# Minibinder mutations against a Brachybacterium NUDIX protein

The target is a NUDIX domain-containing protein from Brachybacterium. Its site combines a cluster of acidic side chains, a hydrophobic patch and several loops.

Target sequence: MVQRLPSASMVPHAEYLAGLPRKRVITSALLVEEDRRVLCVEPTYKSTWHLPGGTVEQGESPSEACLRECREELGISIGLGRLLAVGHIEPGADDPHGALAYVYEASMNPPAIDGLDLAKDEIRSAAWLGCQEMHRQLSPLALRFVRSGMEAVDRGGLVEFDRDERSTGSGRGSRRR

Starting binder, 63 residues: MKKNRPPTEEELQEFLAKLARAHQRMLAHLLDHDGNGASDEEALKKIEEIRQRRIERFFKSYQ

Predicted structure:
Amino acid sequence: MVQRLPSASMVPHAEYLAGLPRKRVITSALLVEEDRRVLCVEPTYKSTWHLPGGTVEQGESPSEACLRECREELGISIGLGRLLAVGHIEPGADDPHGALAYVYEASMNPPAIDGLDLAKDEIRSAAWLGCQEMHRQLSPLALRFVRSGMEAVDRGGLVEFDRDERSTGSGRGSRRR
Amino acid sequence: MKKNRPPTEEELQEFLAKLARAHQRMLAHLLDHDGNGASDEEALKKIEEIRQRRIERFFKSYQ
Repeated sequence: MVQRLPSASMVPHAEYLAGLPRKRVITSALLVEEDRRVLCVEPTYKSTWHLPGGTVEQGESPSEACLRECREELGISIGLGRLLAVGHIEPGADDPHGALAYVYEASMNPPAIDGLDLAKDEIRSAAWLGCQEMHRQLSPLALRFVRSGMEAVDRGGLVEFDRDERSTGSGRGSRRR
Repeated sequence: MKKNRPPTEEELQEFLAKLARAHQRMLAHLLDHDGNGASDEEALKKIEEIRQRRIERFFKSYQ
């Protein structure tokens, strides 16, 4: 004899939703100037550079977070464009859930560094970096954000990257999707 | 400029929210971009020092 399972209401709806898996969402701004230079920030607390950005907060969209982070880090209101890239950041020892990364096209006018009001205890400096400088200064993941975002700028559309090639070492490339 | 009064509840809550956001931002950039770098412990200490200095400056501005 097969008994029917209890109804879905055995767990309150809100409690069920709170127990679902989740990932952080992070957002980054890709500001591109002539000759494909990109605005990058040098943090005070680590050696590699990264894009302006941060974590999306509860009740906030990724685009809203991108605008807020640039205001907080750089002291400016950026012009926000389209979503260029979305990526998966795999779980690790320090983040068992992983993250989704959103990379937005962005602009500022004028594009002058001396017009920024940096959060100087967090950000030592900001600069328009070219390709070779970015390769030397950016963390591997930040470089992946730039490369995927620039691909979307060049081709149109949205670029999705699935894995951090450096963290897994698996032979399954996600290039050329 | 010192205000010679305690912060209002609204001022305190706004500060705490900004403090938490900055902390989370720095941690995310460190953990998501650098992975298991040899300097993670030193970086985490620097991030905590930034947080503590911000707290100190905030309350000092109300003394």

The binder meets the site mainly through its first helix, with support from the second. All structures and outcomes here are model predictions, unverified by experiment. Each candidate is made from the template, the best design so far, and its mutations carry forward only if it becomes the new template.

## Arg21Lys, Leu30Trp, His33Thr, Ile50Ser

The predicted interaction of this candidate loses much of its strength against the template. In the template, Arg21 pairs with target Glu72, while Leu30, His33 and Ile50 rest against target Lys46, Ser139 and Asp121, respectively. The candidate cannot be placed reliably, so contacts do not explain the loss.

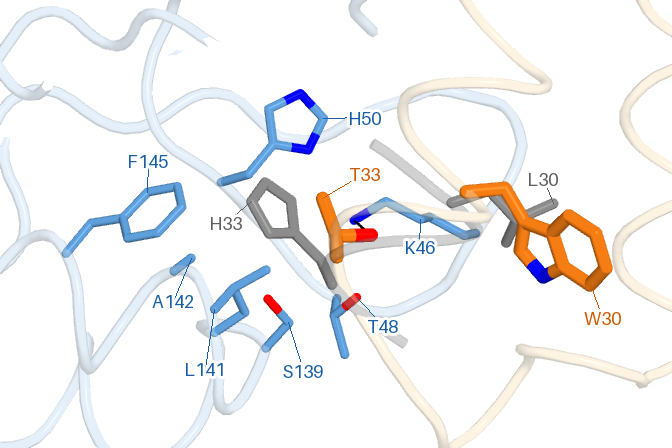
His33Thr and Leu30Trp near target Lys46 and Ser139, with old side chains gray, new ones orange and target residues blue. Throughout, dashed lines are the polar contacts of just the one model drawn; a bond that most other predictions lack is treated as absent in the text.

## Arg25His, Asp32Gln, Ile50His

For the binder carrying these mutations, modelled association is strongly disfavored relative to the template. Arg25, on the first helix, forms salt bridges with target Glu69, Glu72, Glu73 and Glu122. The shorter, mostly neutral histidine offers hydrogen bonds instead. Gln32 gives up a salt bridge to target Arg24. The lost charge pairing probably outweighs His50's new hydrogen bond to target Thr44.

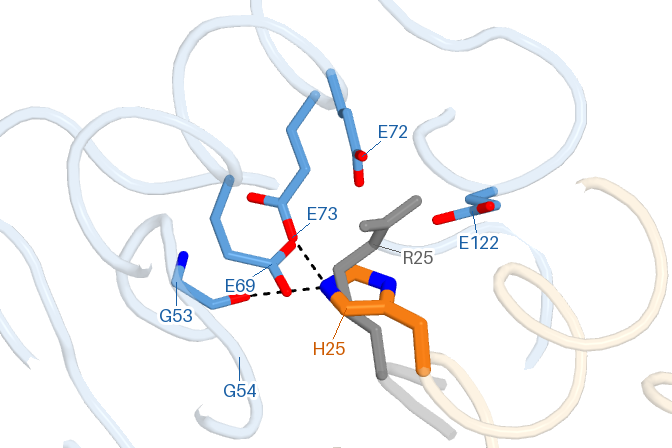
Arg25His among target Glu69, Glu72, Glu73 and Glu122.

## Arg21Trp, Leu30Phe, Asp34Ala, Arg54Lys

Computed against the template, this set is strongly negative for binding. Tryptophan cannot reproduce Arg21's salt bridge with target Glu72, and Phe30 adds bulk where leucine meets target Lys46. Either might hurt, but no dependable bound structure emerges to show which mutation matters.

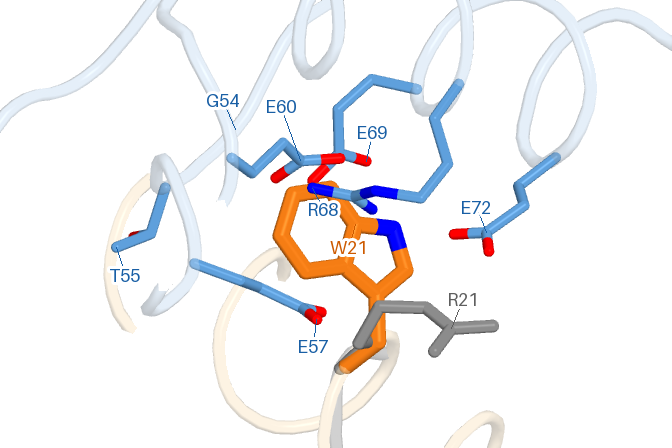
Arg21Trp laid onto the template's pose, near target Glu57, Arg68 and Glu72.

## Gln24Glu, Asp32Asn, Arg57Asp

It would seem that these mutations leave predicted affinity about where it was. Glu24 only grazes target Thr55. Asn32 stays against target Leu141 without the salt bridge to target Arg24, and Asp57 drops the bridge to target Asp121. Neither charge pair appears essential.

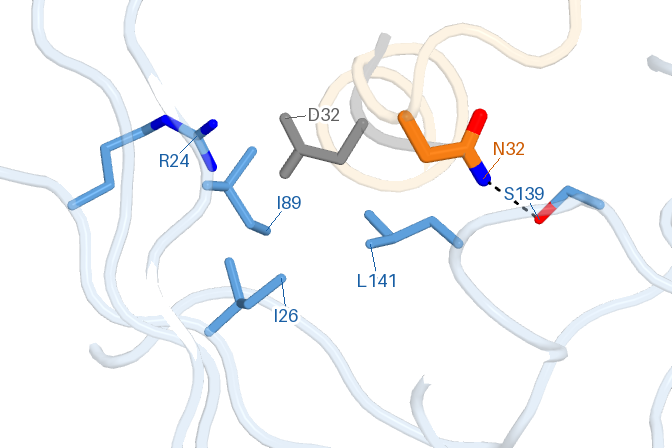
Asp32Asn beside target Arg24 and Leu141.

## Gln24Tyr, Arg25Asn, His33Trp, Ile50His

Evaluated for its effect on binding, this combination is predicted to be unfavorable. Trp33 gains broad contact with target Ser28, His50, Leu51, Gly53 and Phe145. Asn25, however, hardly reaches the acidic cluster, suggesting that extra packing elsewhere does not repay the loss of arginine's salt bridges.

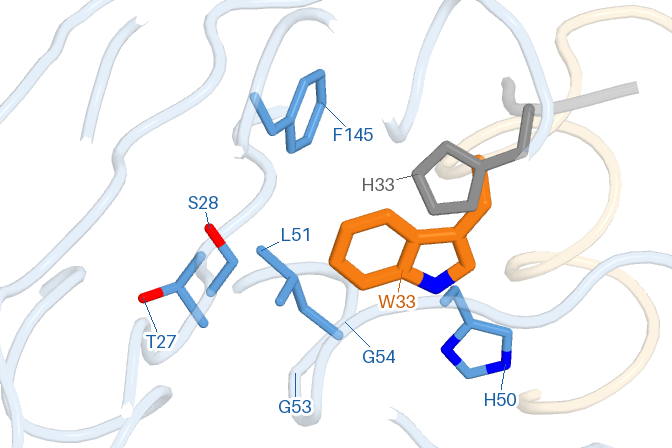
His33Trp with target Ser28, His50, Leu51 and Phe145.

## Arg21Lys, Gln24Asp, His33Asp, Ile47Val

This candidate's modelled interaction gains strength over the template. Where Gln24 makes no lasting contact, Asp24 lies against target Thr55 and Glu57, with a backbone hydrogen bond to the threonine. Asp33 leaves target Ser139 to touch target Lys46 and hydrogen-bond to target Thr48. Val47 keeps the contact with target Tyr45.

The new polar contacts plausibly outweigh Lys21's loss of the bridge to target Glu72, though no mutation is isolated. This candidate becomes the template.

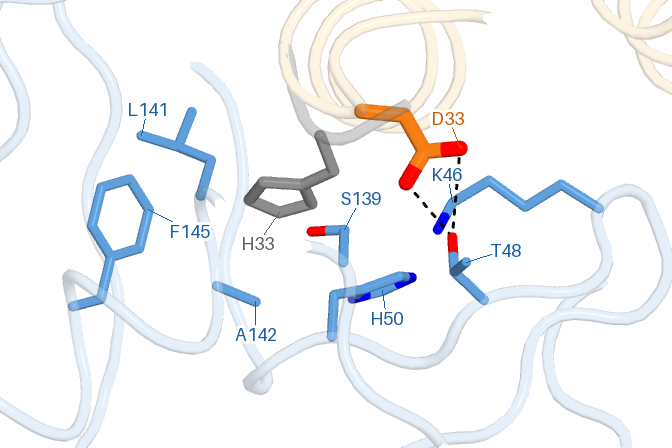
His33Asp near target Lys46, Thr48 and Ser139.

## Leu31Met, Ile50Arg, Arg54Ala, Arg57His

With these mutations, predicted association is heavily disfavored relative to the template. On the second helix, Arg54 pairs with target Asp121 and Glu122, and Arg57 with the same aspartate. Neither replacement holds a contact, and Arg50 turns to target Thr44. Releasing this acidic loop is the likely cost.

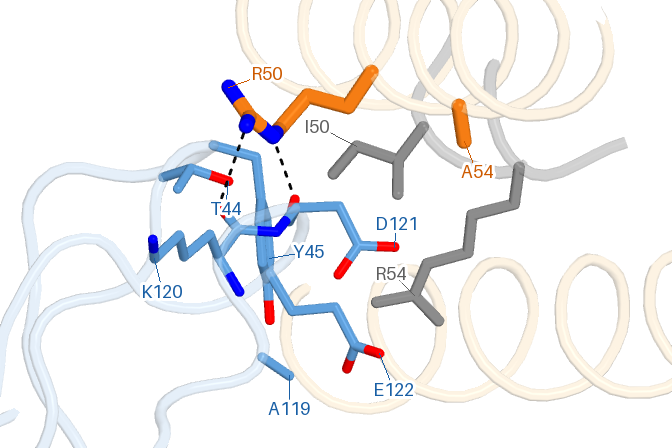
Ile50Arg and Arg54Ala near target Thr44, Asp121 and Glu122.

## Ala28Leu, Leu31Val, Asp32Leu, Arg57Ile

Compared with the template, the computed outcome is roughly flat for binding. Leu28 and Leu32 both reach target Ile26 in the hydrophobic patch. Meanwhile, Val31 withdraws from target Arg24 and Asp94, the bridges from binder positions 32 and 57 disappear, and Asp24 lets go of target Thr55. Gains and losses may cancel.

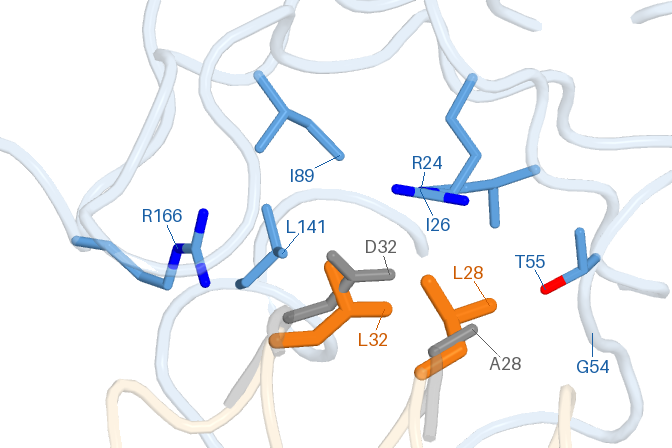
Asp32Leu and Ala28Leu around target Ile26, Gly54 and Leu141.

## Lys21Tyr, His29Leu, Leu30Glu, Lys46Ile

These mutations appear to leave expected affinity far lower. Leucine cannot make His29's hydrogen bond to the backbone of target Gly53, and Glu30 puts a charge where leucine lies against target Tyr45 and Lys46. Both are only possible causes, since the candidate's placement is uncertain.

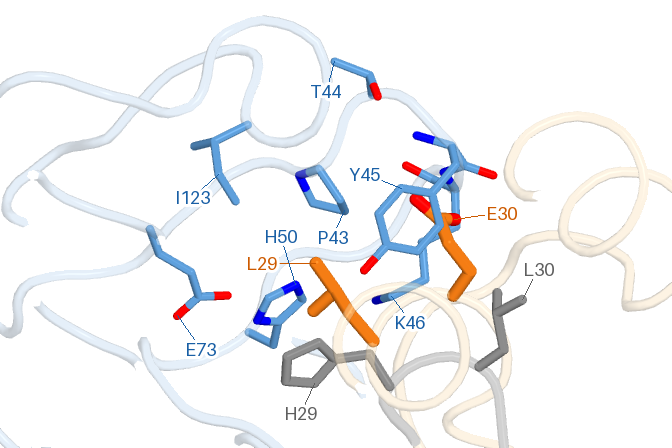
His29Leu and Leu30Glu laid onto the template's pose, near target Tyr45, Lys46 and His50.

## Lys21Gly, Asp24Leu, Leu30Asp, Lys46Leu

The predicted effect of this set on binding is very unfavorable. Gly21 removes a side chain that lies along target Glu57 and Arg68, and glycine tends to loosen helices. Leu24 is nonpolar in polar surroundings, while Asp30 replaces the hydrophobic partner of target Tyr45. Without a trustworthy complex, the cause remains open.

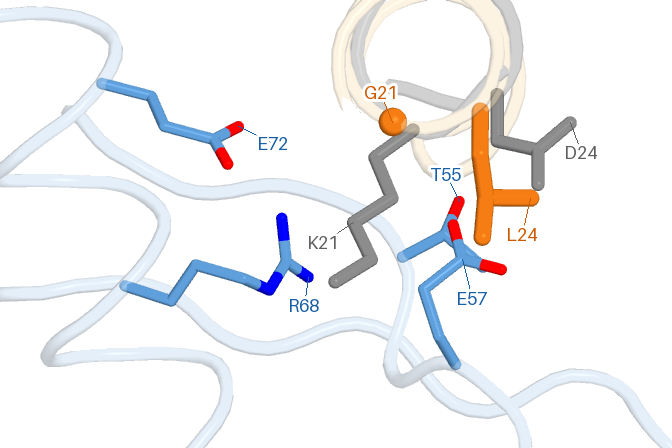
Asp24Leu and Lys21Gly laid onto the template's pose, near target Thr55, Glu57 and Arg68.

## Ala22Arg, Met26Thr, His29Ser

The computed interaction of this candidate loses strength against the template. Arg22 gains salt bridges to target Glu72 and Glu122, but Thr26 no longer reaches the latter. Ser29 trades target His50 and Gly53 for hydrogen bonds to target Tyr45 and Lys46. The binder shifts, so the new bonds may come at the expense of overall fit.

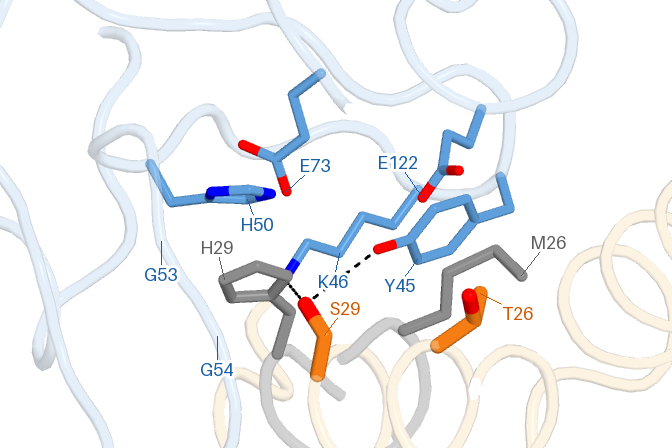
His29Ser and Met26Thr near target Tyr45, Lys46, His50 and Glu122.

## Arg25His, His29Leu, Asp32Ile, Ile50Tyr

For this binder, association is predicted to be strongly disfavored relative to the template. It lacks both the arginine that engages the acidic cluster and the histidine that bonds to target Gly53. Losing these neighboring polar contacts is a plausible cause, although the new geometry is too uncertain to confirm it.

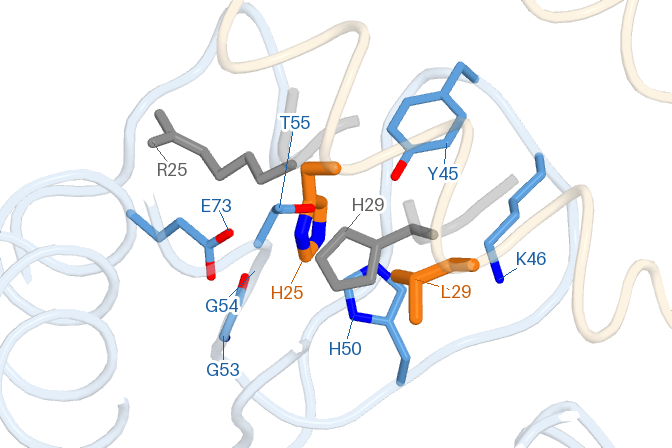
Arg25His and His29Leu with target His50, Gly53 and Glu73.

## Lys21Arg, Ser39Leu, Arg57His

Computed against the template, these mutations are positive for binding. Arg21 recovers its salt bridge with target Glu72, perhaps through its longer reach. In the binder's connecting loop, Leu39 adds packing and a backbone hydrogen bond to target Asp94, where serine has no stable contact. Nearby, Asn36 and Gly37 bond backbone to backbone with target Ala93 and Asp94.

Together these gains seem to outweigh His57's loss of the bridge to target Asp121. This candidate becomes the template.

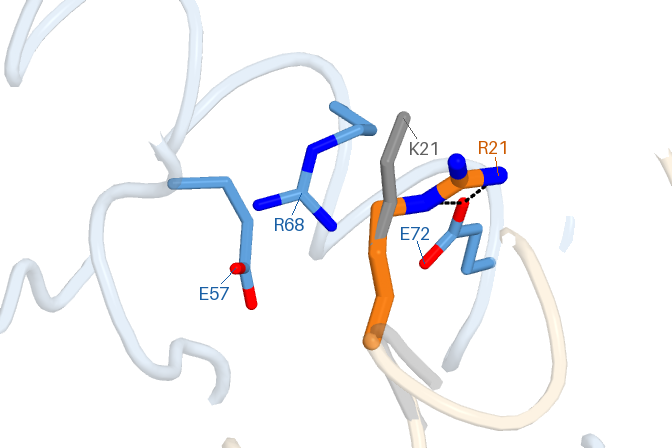
Lys21Arg beside target Glu57, Arg68 and Glu72.

## Arg25Thr, His29Asn, Ala43Asp, Ile50Leu

It would seem that this set leaves predicted affinity much lower. Thr25 is short and uncharged, and merely brushes the acidic cluster. Asn29 hydrogen-bonds to target Tyr45 instead of target His50 and Gly53, and Asp24 loses target Thr55. The first helix probably gives up too much of its polar anchoring.

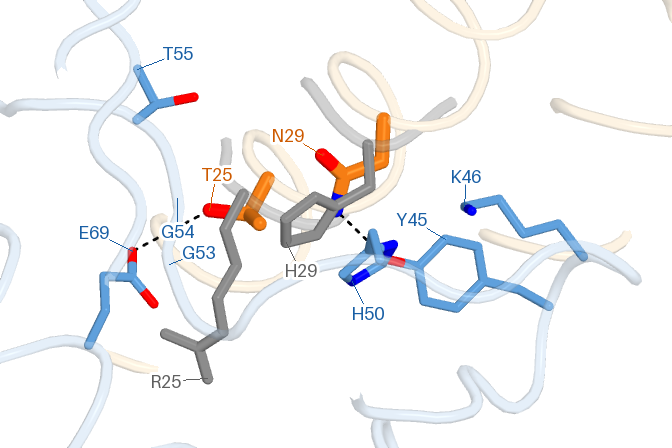
Arg25Thr and His29Asn near target Tyr45, His50, Gly53 and Glu69.

## Asp32Leu, Asp34Ser, Ala38Lys, Arg54Lys

Evaluated for binding, this combination is predicted to be favorable. Asp32 in this template touches only target Leu141, whereas Leu32 settles among target Ile26, Ile89 and Phe145. Lys54 preserves the salt bridges to target Asp121 and Glu122, while Ser34 and Lys38 make little or no contact.

Matching a nonpolar side chain to a nonpolar patch is the likeliest explanation. Context seems to matter, because the earlier Asp32Leu candidate, which also carries Leu28 and Val31, shows no gain. The present candidate becomes the template.

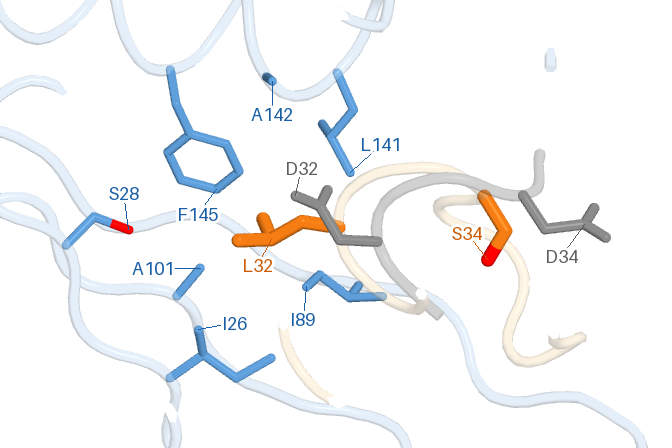
Asp32Leu and Asp34Ser near target Ile26, Ile89 and Phe145.

## Leu32Asp, Ser34Glu, Ile50Val

The modelled interaction of this candidate is weaker than the template's. Asp32 pairs with target Arg24 but abandons target Ile26, Ile89 and Phe145. Val50 loses target Tyr45, and Glu34 stays unengaged. This supports packing over a salt bridge at binder position 32, though the other mutations may contribute.

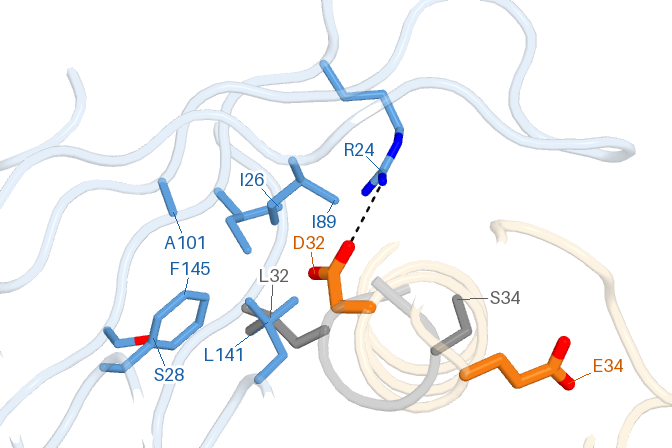
Leu32Asp and Ser34Glu near target Arg24, Ile26, Ile89 and Phe145.

## Asp24His, Arg25Lys, His29Arg, Leu30Phe

For the binder with these mutations, computed association is strongly disfavored relative to the template. His24 loses target Thr55 and Glu57. Lys25 still forms salt bridges, but lacks arginine's packing against target Glu69 and Glu73. Arg29 retains bonds to target His50 and Gly53, and Phe30 keeps leucine's partners. Many contacts survive, so they only partly explain the large drop; side-chain shape may matter alongside charge.

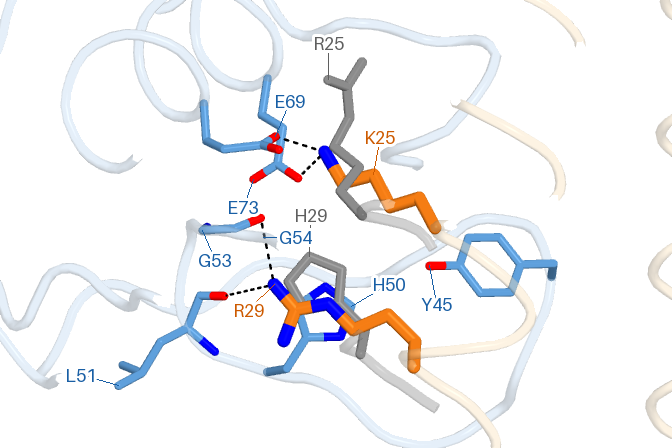
His29Arg and Arg25Lys among target His50, Gly53, Glu69 and Glu73.

## The resulting design

The best design is the template formed by Asp32Leu, Asp34Ser, Ala38Lys and Arg54Lys. It inherits Gln24Asp, His33Asp, Ser39Leu, Ile47Val and Arg57His, with position 21 back to arginine. It is predicted to bind far better than the start, and its interface is modelled with confidence.

Final sequence: MKKNRPPTEEELQEFLAKLARAHDRMLAHLLLDSGNGKLDEEALKKVEEIRQRKIEHFFKSYQ

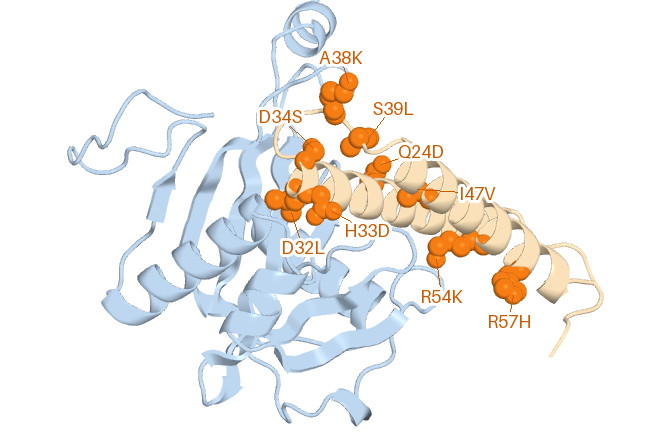
The final complex, with the target pale blue, the binder pale orange and side chains that differ from the start as orange spheres.

## What this target wants from a binder

Every candidate combines mutations, so preferences at single positions are inferences. On the first helix, the predictions favor Arg25 in the target's glutamate cluster, supported by Arg21, and His29 bonding to target His50 and Gly53. They favor aliphatic side chains nearby: Leu30 against target Tyr45 and Lys46, and Leu32 on target Ile26, Ile89 and Phe145. The short, polar Asp24 and Asp33 appear suited to the surroundings of target Thr55 and Thr48, with Asp33 also pairing with target Lys46.

Beyond that helix, the predictions favor a Leu39-bearing loop that makes backbone hydrogen bonds around target Asp94, Ile50 against target Tyr45 and Asp121, and lysine or arginine at binder position 54 facing target Asp121 and Glu122. A positive charge at binder position 57 seems dispensable.

The predictions argue against removing the charge at binder position 54 or replacing binder Arg25, His29, Leu30 or Ile50. Every candidate that does so fares worse, even when it gains contacts elsewhere.